# Reading a minibinder's interface with an endonuclease domain-containing protein

The target is an endonuclease domain-containing protein from Eubacteriales, possibly a single domain of it: MTKEERHLWYDFLKDLPVTVNRQKVIGNYIVDFYCASARTIIELDGSQHYEDKGIQSDKKRDDYFNKLGLQVLRYSNEDINHNFDGVCDDILRRL

The starting design is a minibinder of 77 residues: MTPKQRVQRMWAISIRLHRQKRRLMARAKELRDRGASGADKVEIREIKRKHAVVTAKIHAGKRQYQARVRAYEASQQ

Co-folded model of the target and the binder:
Amino acid sequence: MTKEERHLWYDFLKDLPVTVNRQKVIGNYIVDFYCASARTIIELDGSQHYEDKGIQSDKKRDDYFNKLGLQVLRYSNEDINHNFDGVCDDILRRL
Amino acid sequence: MTPKQRVQRMWAISIRLHRQKRRLMARAKELRDRGASGADKVEIREIKRKHAVVTAKIHAGKRQYQARVRAYEASQQ
Repeated sequence: MTKEERHLWYDFLKDLPVTVNRQKVIGNYIVDFYCASARTIIELDGSQHYEDKGIQSDKKRDDYFNKLGLQVLRYSNEDINHNFDGVCDDILRRL
Repeated sequence: MTPKQRVQRMWAISIRLHRQKRRLMARAKELRDRGASGADKVEIREIKRKHAVVTAKIHAGKRQYQARVRAYEASQQ
């Protein structure tokens, strides 16, 4: 887990009253965080990037999850580091 | 109050507690980042006490929420 993933997990997600799983396998993908009761994936971008992963790669991944009825919440590492409160509030609104 | 309403109320309480916790952490960070001295150190100690209380409420609330969800699910079977 990256520093930002540890920050989000230990300082917020692990204490939520719903169960959140880390590094969940869904189909051929491993997602950073998954909340089954909310059918929601939470992903942090900026730590696992390759040259061809850009907007097109994220769109294919998100389209796959959306077809399964899963919501994808995506936040940058910059948001975690500099707007953590806003990230937490956005997650709570959308779960 | 119905089991579903109890779950919804406990979720709302959890949201408020998490916001309180984050505000306390952000204030303590602000005070430390500006070189915490004198009154700032007093305020940080008060924040630590409040943070411990809120954290205990979050942990107790998590167990209560899970129990309420189980009761609601049982009422639908």

The site has two parts. One runs from target D11 to V18, where a helix carrying K14 and D15 gives way to a nonpolar loop of L16, P17 and V18. The other is a mostly helical stretch that mixes acidic D85 and D89 with nonpolar F84, C88, L92 and L95. The binder's first helix spans both parts, while its second lies against the K14 to V18 segment. All structures and binding effects described here come from computation, not from measurement.

## The first helix beside the acidic stretch

Binder R22 forms salt bridges with target D85 and D89 and rests against C88. What happens with the mutation R22L? Predicted affinity is far higher, and this variant becomes the current lead. Leucine nestles against target F84, D85 and C88, and binder H59 gains a hydrogen bond to target D15. Despite the surrounding acids, this spot seems to reward nonpolar packing more than charge pairing.

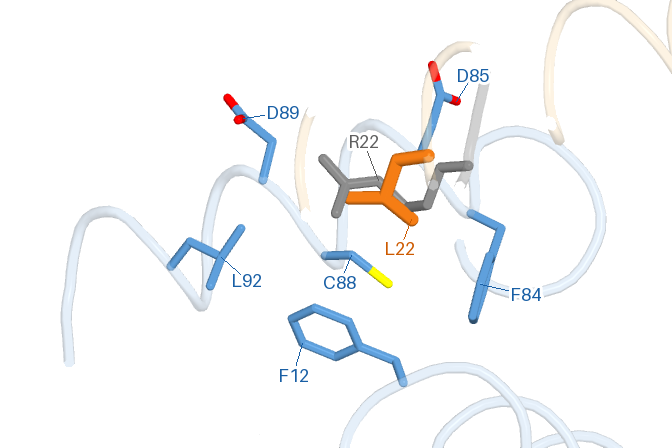
R22L near target F84, D85, C88 and D89, with the old side chain gray, the new one orange and target residues blue. In every panel, a dashed line is a polar contact in that particular model; a bond that most other predictions lack is treated as absent in the text.

## The periphery of the second helix

Binder R68 has no lasting contact with the target. What does reversing its charge with R68D do? The mutation is expected to enhance affinity, and it joins the current lead. Aspartate makes no lasting contact either, although binder K62 gains a hydrogen bond to the backbone of target L16. The effect may be indirect, since local contacts do not explain it.

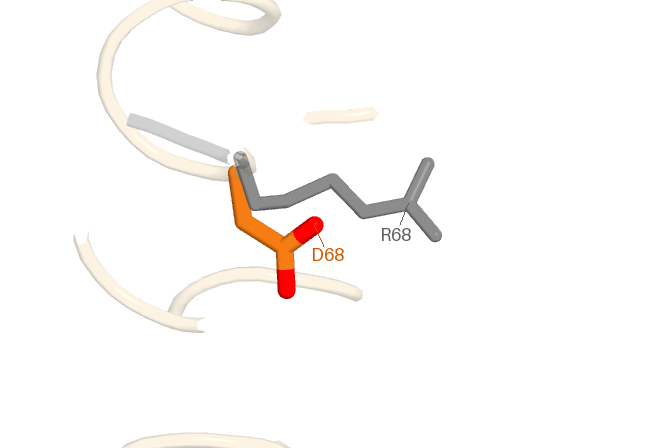
R68D on the binder, with no target residue close enough to be drawn.

## The patch around target F84, D85 and C88

Binder L22 sits against target D85 and C88. How does L22M, with its longer, more flexible side chain, compare? It scores below the current lead, so leucine stays. Methionine keeps both contacts, while binder H18 reaches target F12 and binder M25 reaches target D11. However, H18 loses its hold on target L92 and the D15 backbone. Leucine's compact branching probably seats the helix better.

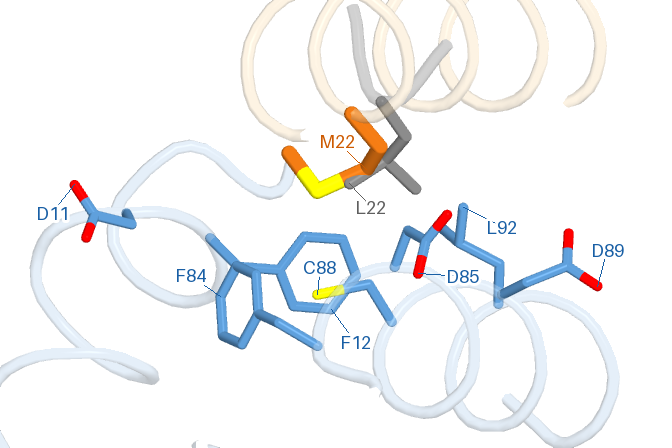
L22M among target F12, F84, D85 and C88.

One turn along, binder M25 only grazes target F84. What comes of making it polar with M25Q? Predicted affinity is about the same, and the mutation is not kept. Glutamine forms a hydrogen bond with target D85, and binder L22 picks up target D89. The new bond may merely repay the cost of separating both partners from water.

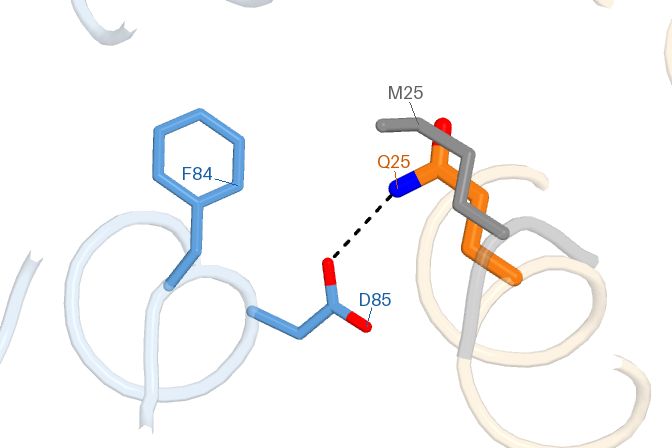
M25Q beside target F84 and D85.

## The loop backbone and the flanking aspartates

Binder K62 hydrogen-bonds to the backbone of target K14 and L16 and lies along L16 and P17. How does a large aromatic ring fare in K62W? It is predicted to destabilize the complex severely, and lysine stays. No reliable bound arrangement emerges, so there are no new contacts to read. Bulk and the loss of the charged amino group are both plausible causes.

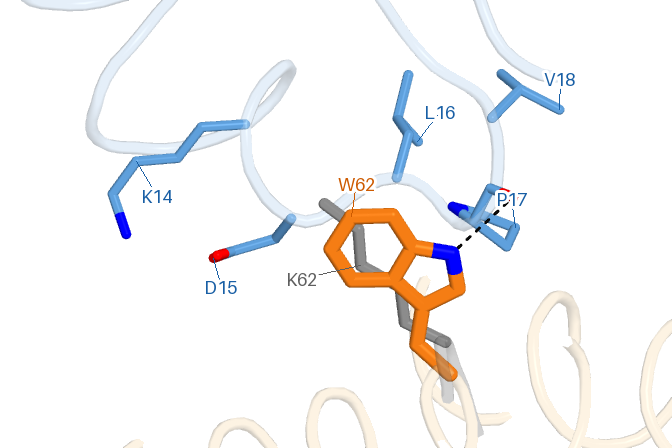
K62W at the target segment from K14 to V18.

And what if K62L replaces the same loop-binding lysine with a nonpolar side chain of modest size? This step also scores far below the current lead and is dropped, again without a dependable placement on the target. Bulk alone is therefore an unlikely explanation. Leucine has neither a charge nor a side-chain donor to offer the backbone carbonyls.

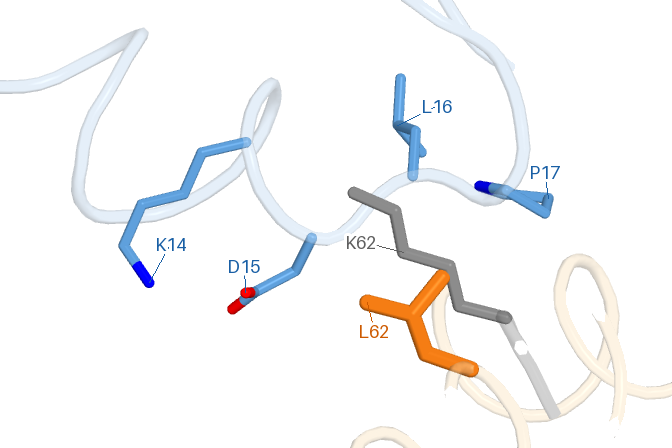
K62L beside target K14, D15, L16 and P17.

Across the site, binder R19 forms a salt bridge with target D89. What does trading charge for hydrocarbon do in R19I? It is expected to reduce affinity, so arginine remains. Isoleucine only brushes target D89 and L92. Unlike leucine at binder position 22, it apparently finds too little packing to compensate for the lost charge pair.

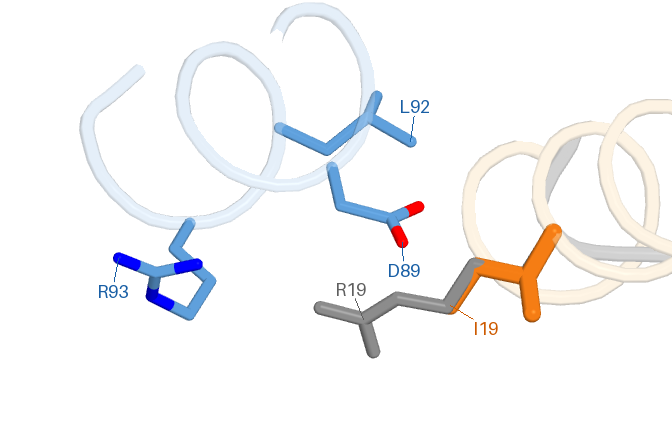
R19I near target D89, L92 and R93.

Binder K62 offers the target loop both backbone hydrogen bonds and packing. What follows from K62Q, which supplies a neutral donor? Predicted affinity is far lower, and the current lead stands. Glutamine bonds to the backbone of target K14, D15 and L16, but its packing shifts from L16 and P17 to D15. Together with tryptophan and leucine, this suggests that the loop favors lysine's combination of a positive tip and a long, slender stem. Hydrogen bonds alone do not seem sufficient.

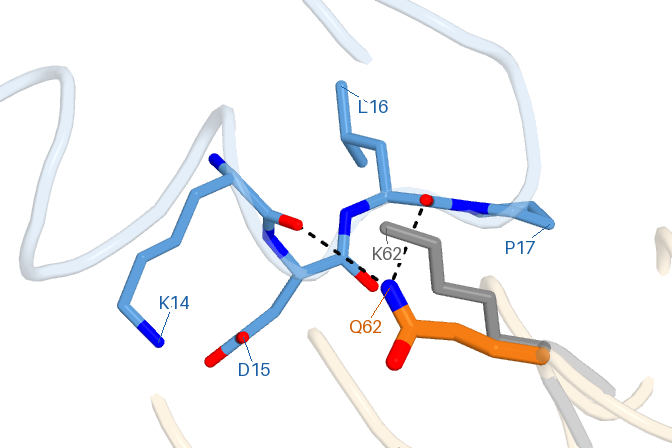
K62Q with target K14, D15, L16 and P17.

Binder I58 makes only glancing contact with target D15. How does the longer reach of I58M play out? It is expected to hurt considerably and is set aside. Methionine does press against D15, but binder H18 loses its packing with target D15 and L92, and binder K62 loses its bond to target L16. Closer contact at one position may be displacing more valuable neighbors.

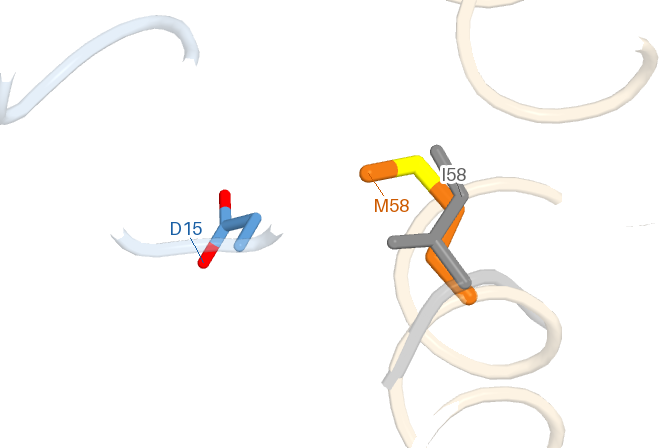
I58M next to target D15.

## Along the face of the first helix

With binder L22 lying against target D85 and C88, what is the effect of the acid in L22E? The mutation is predicted to destabilize the complex greatly, and leucine is retained. The variant cannot be placed on the target with any confidence. A negative charge near target D85 and D89 probably adds repulsion to the loss of nonpolar packing.

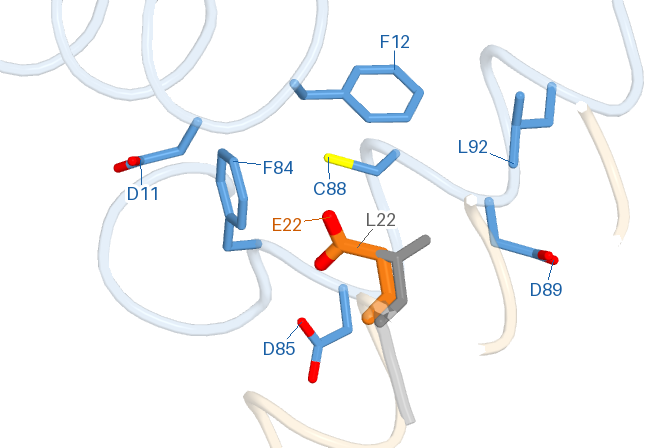
L22E laid onto the earlier design's pose, near target F84, D85, C88 and D89.

The small binder residue S14 touches target P17. What happens when S14I offers that proline a larger nonpolar partner? The variant scores far below the current lead and is discarded. Isoleucine still meets P17, but binder W11 loses target L95 and binder H18 loses target L92. The added bulk likely acts as a wedge where the helix needs to lie close.

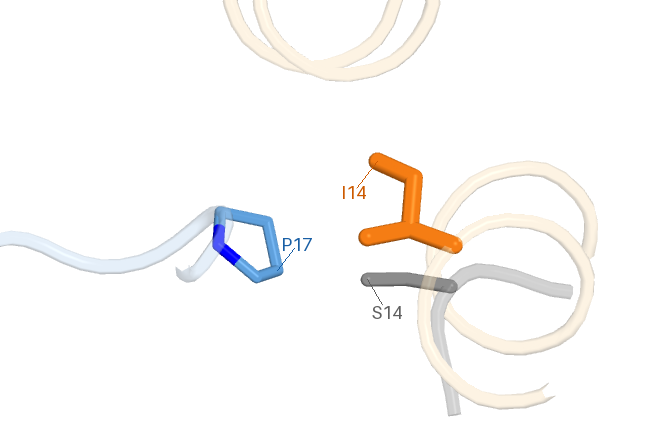
S14I facing target P17.

Binder A26 scarcely reaches target D85. What does A26H change? Predicted affinity is essentially unchanged, so alanine stays. Histidine both leans on D85 and hydrogen-bonds to it. As with M25Q, a new polar contact to this aspartate seems to bring little, perhaps because water already serves it well.

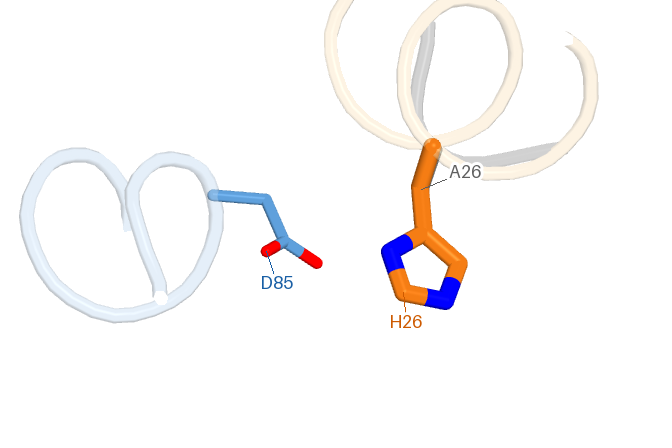
A26H alongside target D85.

How about an aromatic ring, L22Y, where the binder's leucine meets target D85 and C88? This step is expected to reduce affinity sharply and is not carried forward. Tyrosine keeps those contacts and, along with binder H18, reaches target F12. Yet H18 loses its packing with target D15 and L92, and binder K62 its bond to target L16. The ring probably demands room at its neighbors' expense. Arginine, methionine, glutamate and tyrosine together point to a preference for something compact and nonpolar.

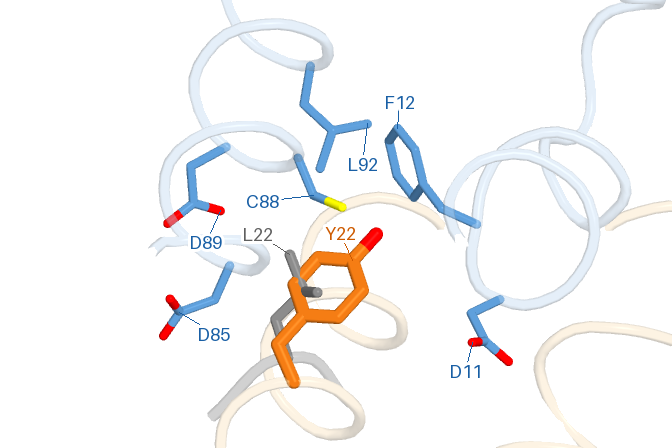
L22Y among target F12, D85, C88 and L92.

Binder W11 covers target P17, V18 and L95. Where does the smaller ring of W11F leave the design? It scores about level with the current lead, which keeps tryptophan. Phenylalanine covers the same residues, and binder L22 adds contact with target D89. Either aromatic side chain appears large enough for this nonpolar surface.

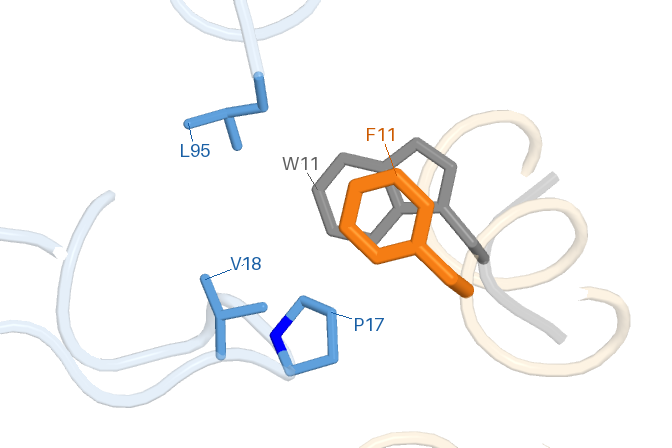
W11F against target P17, V18 and L95.

## Between target D15 and L92

Binder K21 forms a salt bridge with target D15. What comes of exchanging one positive residue for another in K21R? The mutation is predicted to stabilize the complex and becomes part of the current lead. Arginine keeps the salt bridge, rests against D15 and hydrogen-bonds to the backbone of target D11, which binder M25 now touches too. Its broad guanidinium group likely engages an acid and a backbone carbonyl together more easily than lysine's tip does.

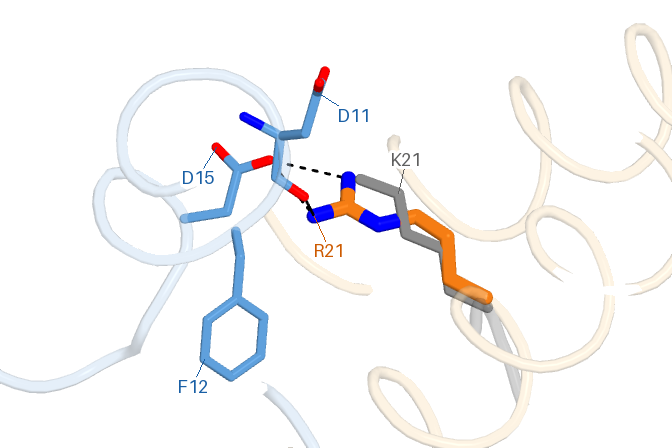
K21R near target D11, F12 and D15.

Binder R21 now links target D15 with the D11 backbone. How does the long but uncharged side chain of R21M perform? It is expected to hurt, and arginine stays. Methionine only skims target D11 and F12. Read alongside lysine and arginine, it suggests that this position depends on charge and hydrogen bonding more than on length.

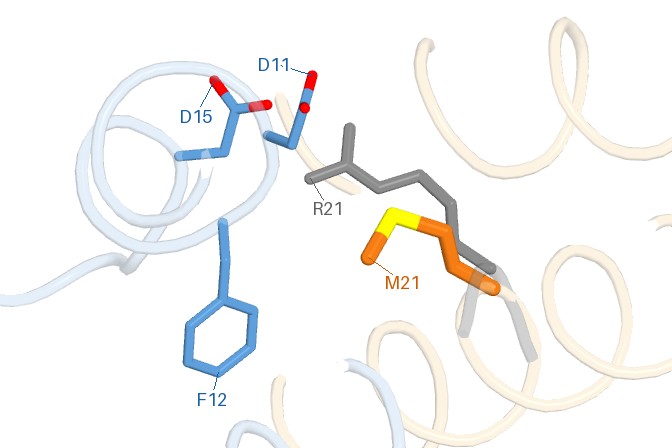
R21M with target D11, F12 and D15.

Binder H18 hydrogen-bonds to the backbone of target D15 and tucks against D15 and L16. What does arginine do here, in H18R? Predicted affinity is much lower, so histidine is kept. Arginine preserves the backbone bond and touches target L16 and L92, but no longer packs against D15. Binder W11 also loses target V18, binder R21 its bond to target D11, and binder A26 its contact with target D85. Such scattered losses suggest that the longer side chain shifts the whole helix.

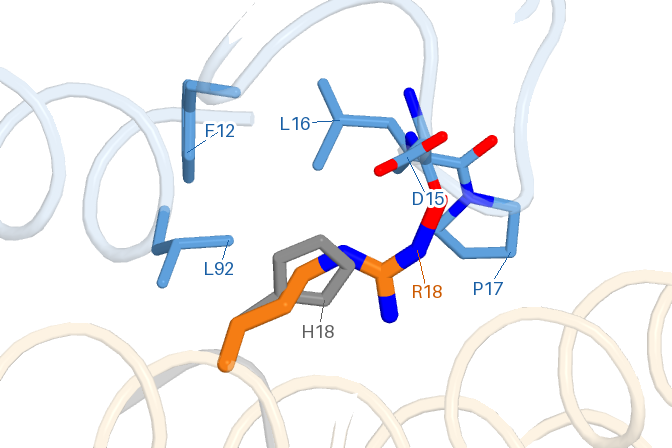
H18R amid target F12, D15, L16, P17 and L92.

Binder I15 leans on target L92. What happens when I15V trims it by one carbon? The variant scores about the same, and the current lead is unchanged. Valine still reaches L92, and binder H18 gains contact with target F12. Both branched nonpolar residues seem to fill this space adequately.

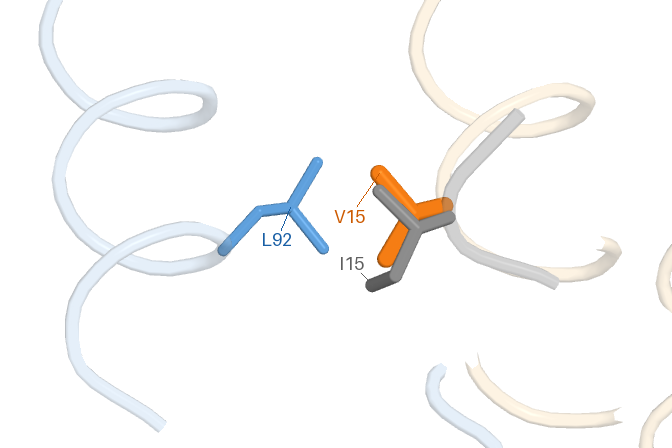
I15V beside target L92.

## The interface as a whole

The best design in the series carries R22L, R68D and K21R. It scores far above the starting design, and its interface is predicted with confidence.

Its sequence is: MTPKQRVQRMWAISIRLHRQRLRLMARAKELRDRGASGADKVEIREIKRKHAVVTAKIHAGKRQYQADVRAYEASQQ

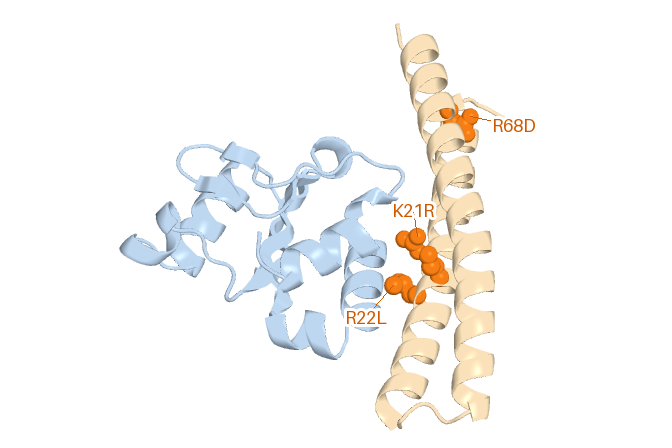
The whole final complex, with the target pale blue, the binder pale orange and the side chains that differ from the start as orange spheres.

What, then, does this target want from a binder? The predictions favor leucine at binder position 22, against target F84, D85 and C88, over the charged, longer or aromatic alternatives tried. They favor lysine at binder position 62, along the backbone of the target loop, and histidine over arginine at binder position 18. Positive charge is expected to help where it has a well-placed partner, as binder R21 has in target D15 and binder R19 in target D89.

The binder's nonpolar contacts at positions 11 and 15 look more forgiving, accepting tryptophan or phenylalanine at the former and isoleucine or valine at the latter. Away from direct contact, aspartate is preferred to arginine at binder position 68, for reasons that remain unclear.

The predictions argue against enlarging binder S14 to isoleucine or extending binder I58 to methionine, and they give little reward for new hydrogen bonds to target D85 from binder positions 25 and 26. Above all, they favor side chains that fit their own spot while leaving binder H18, K62 and their neighbors seated.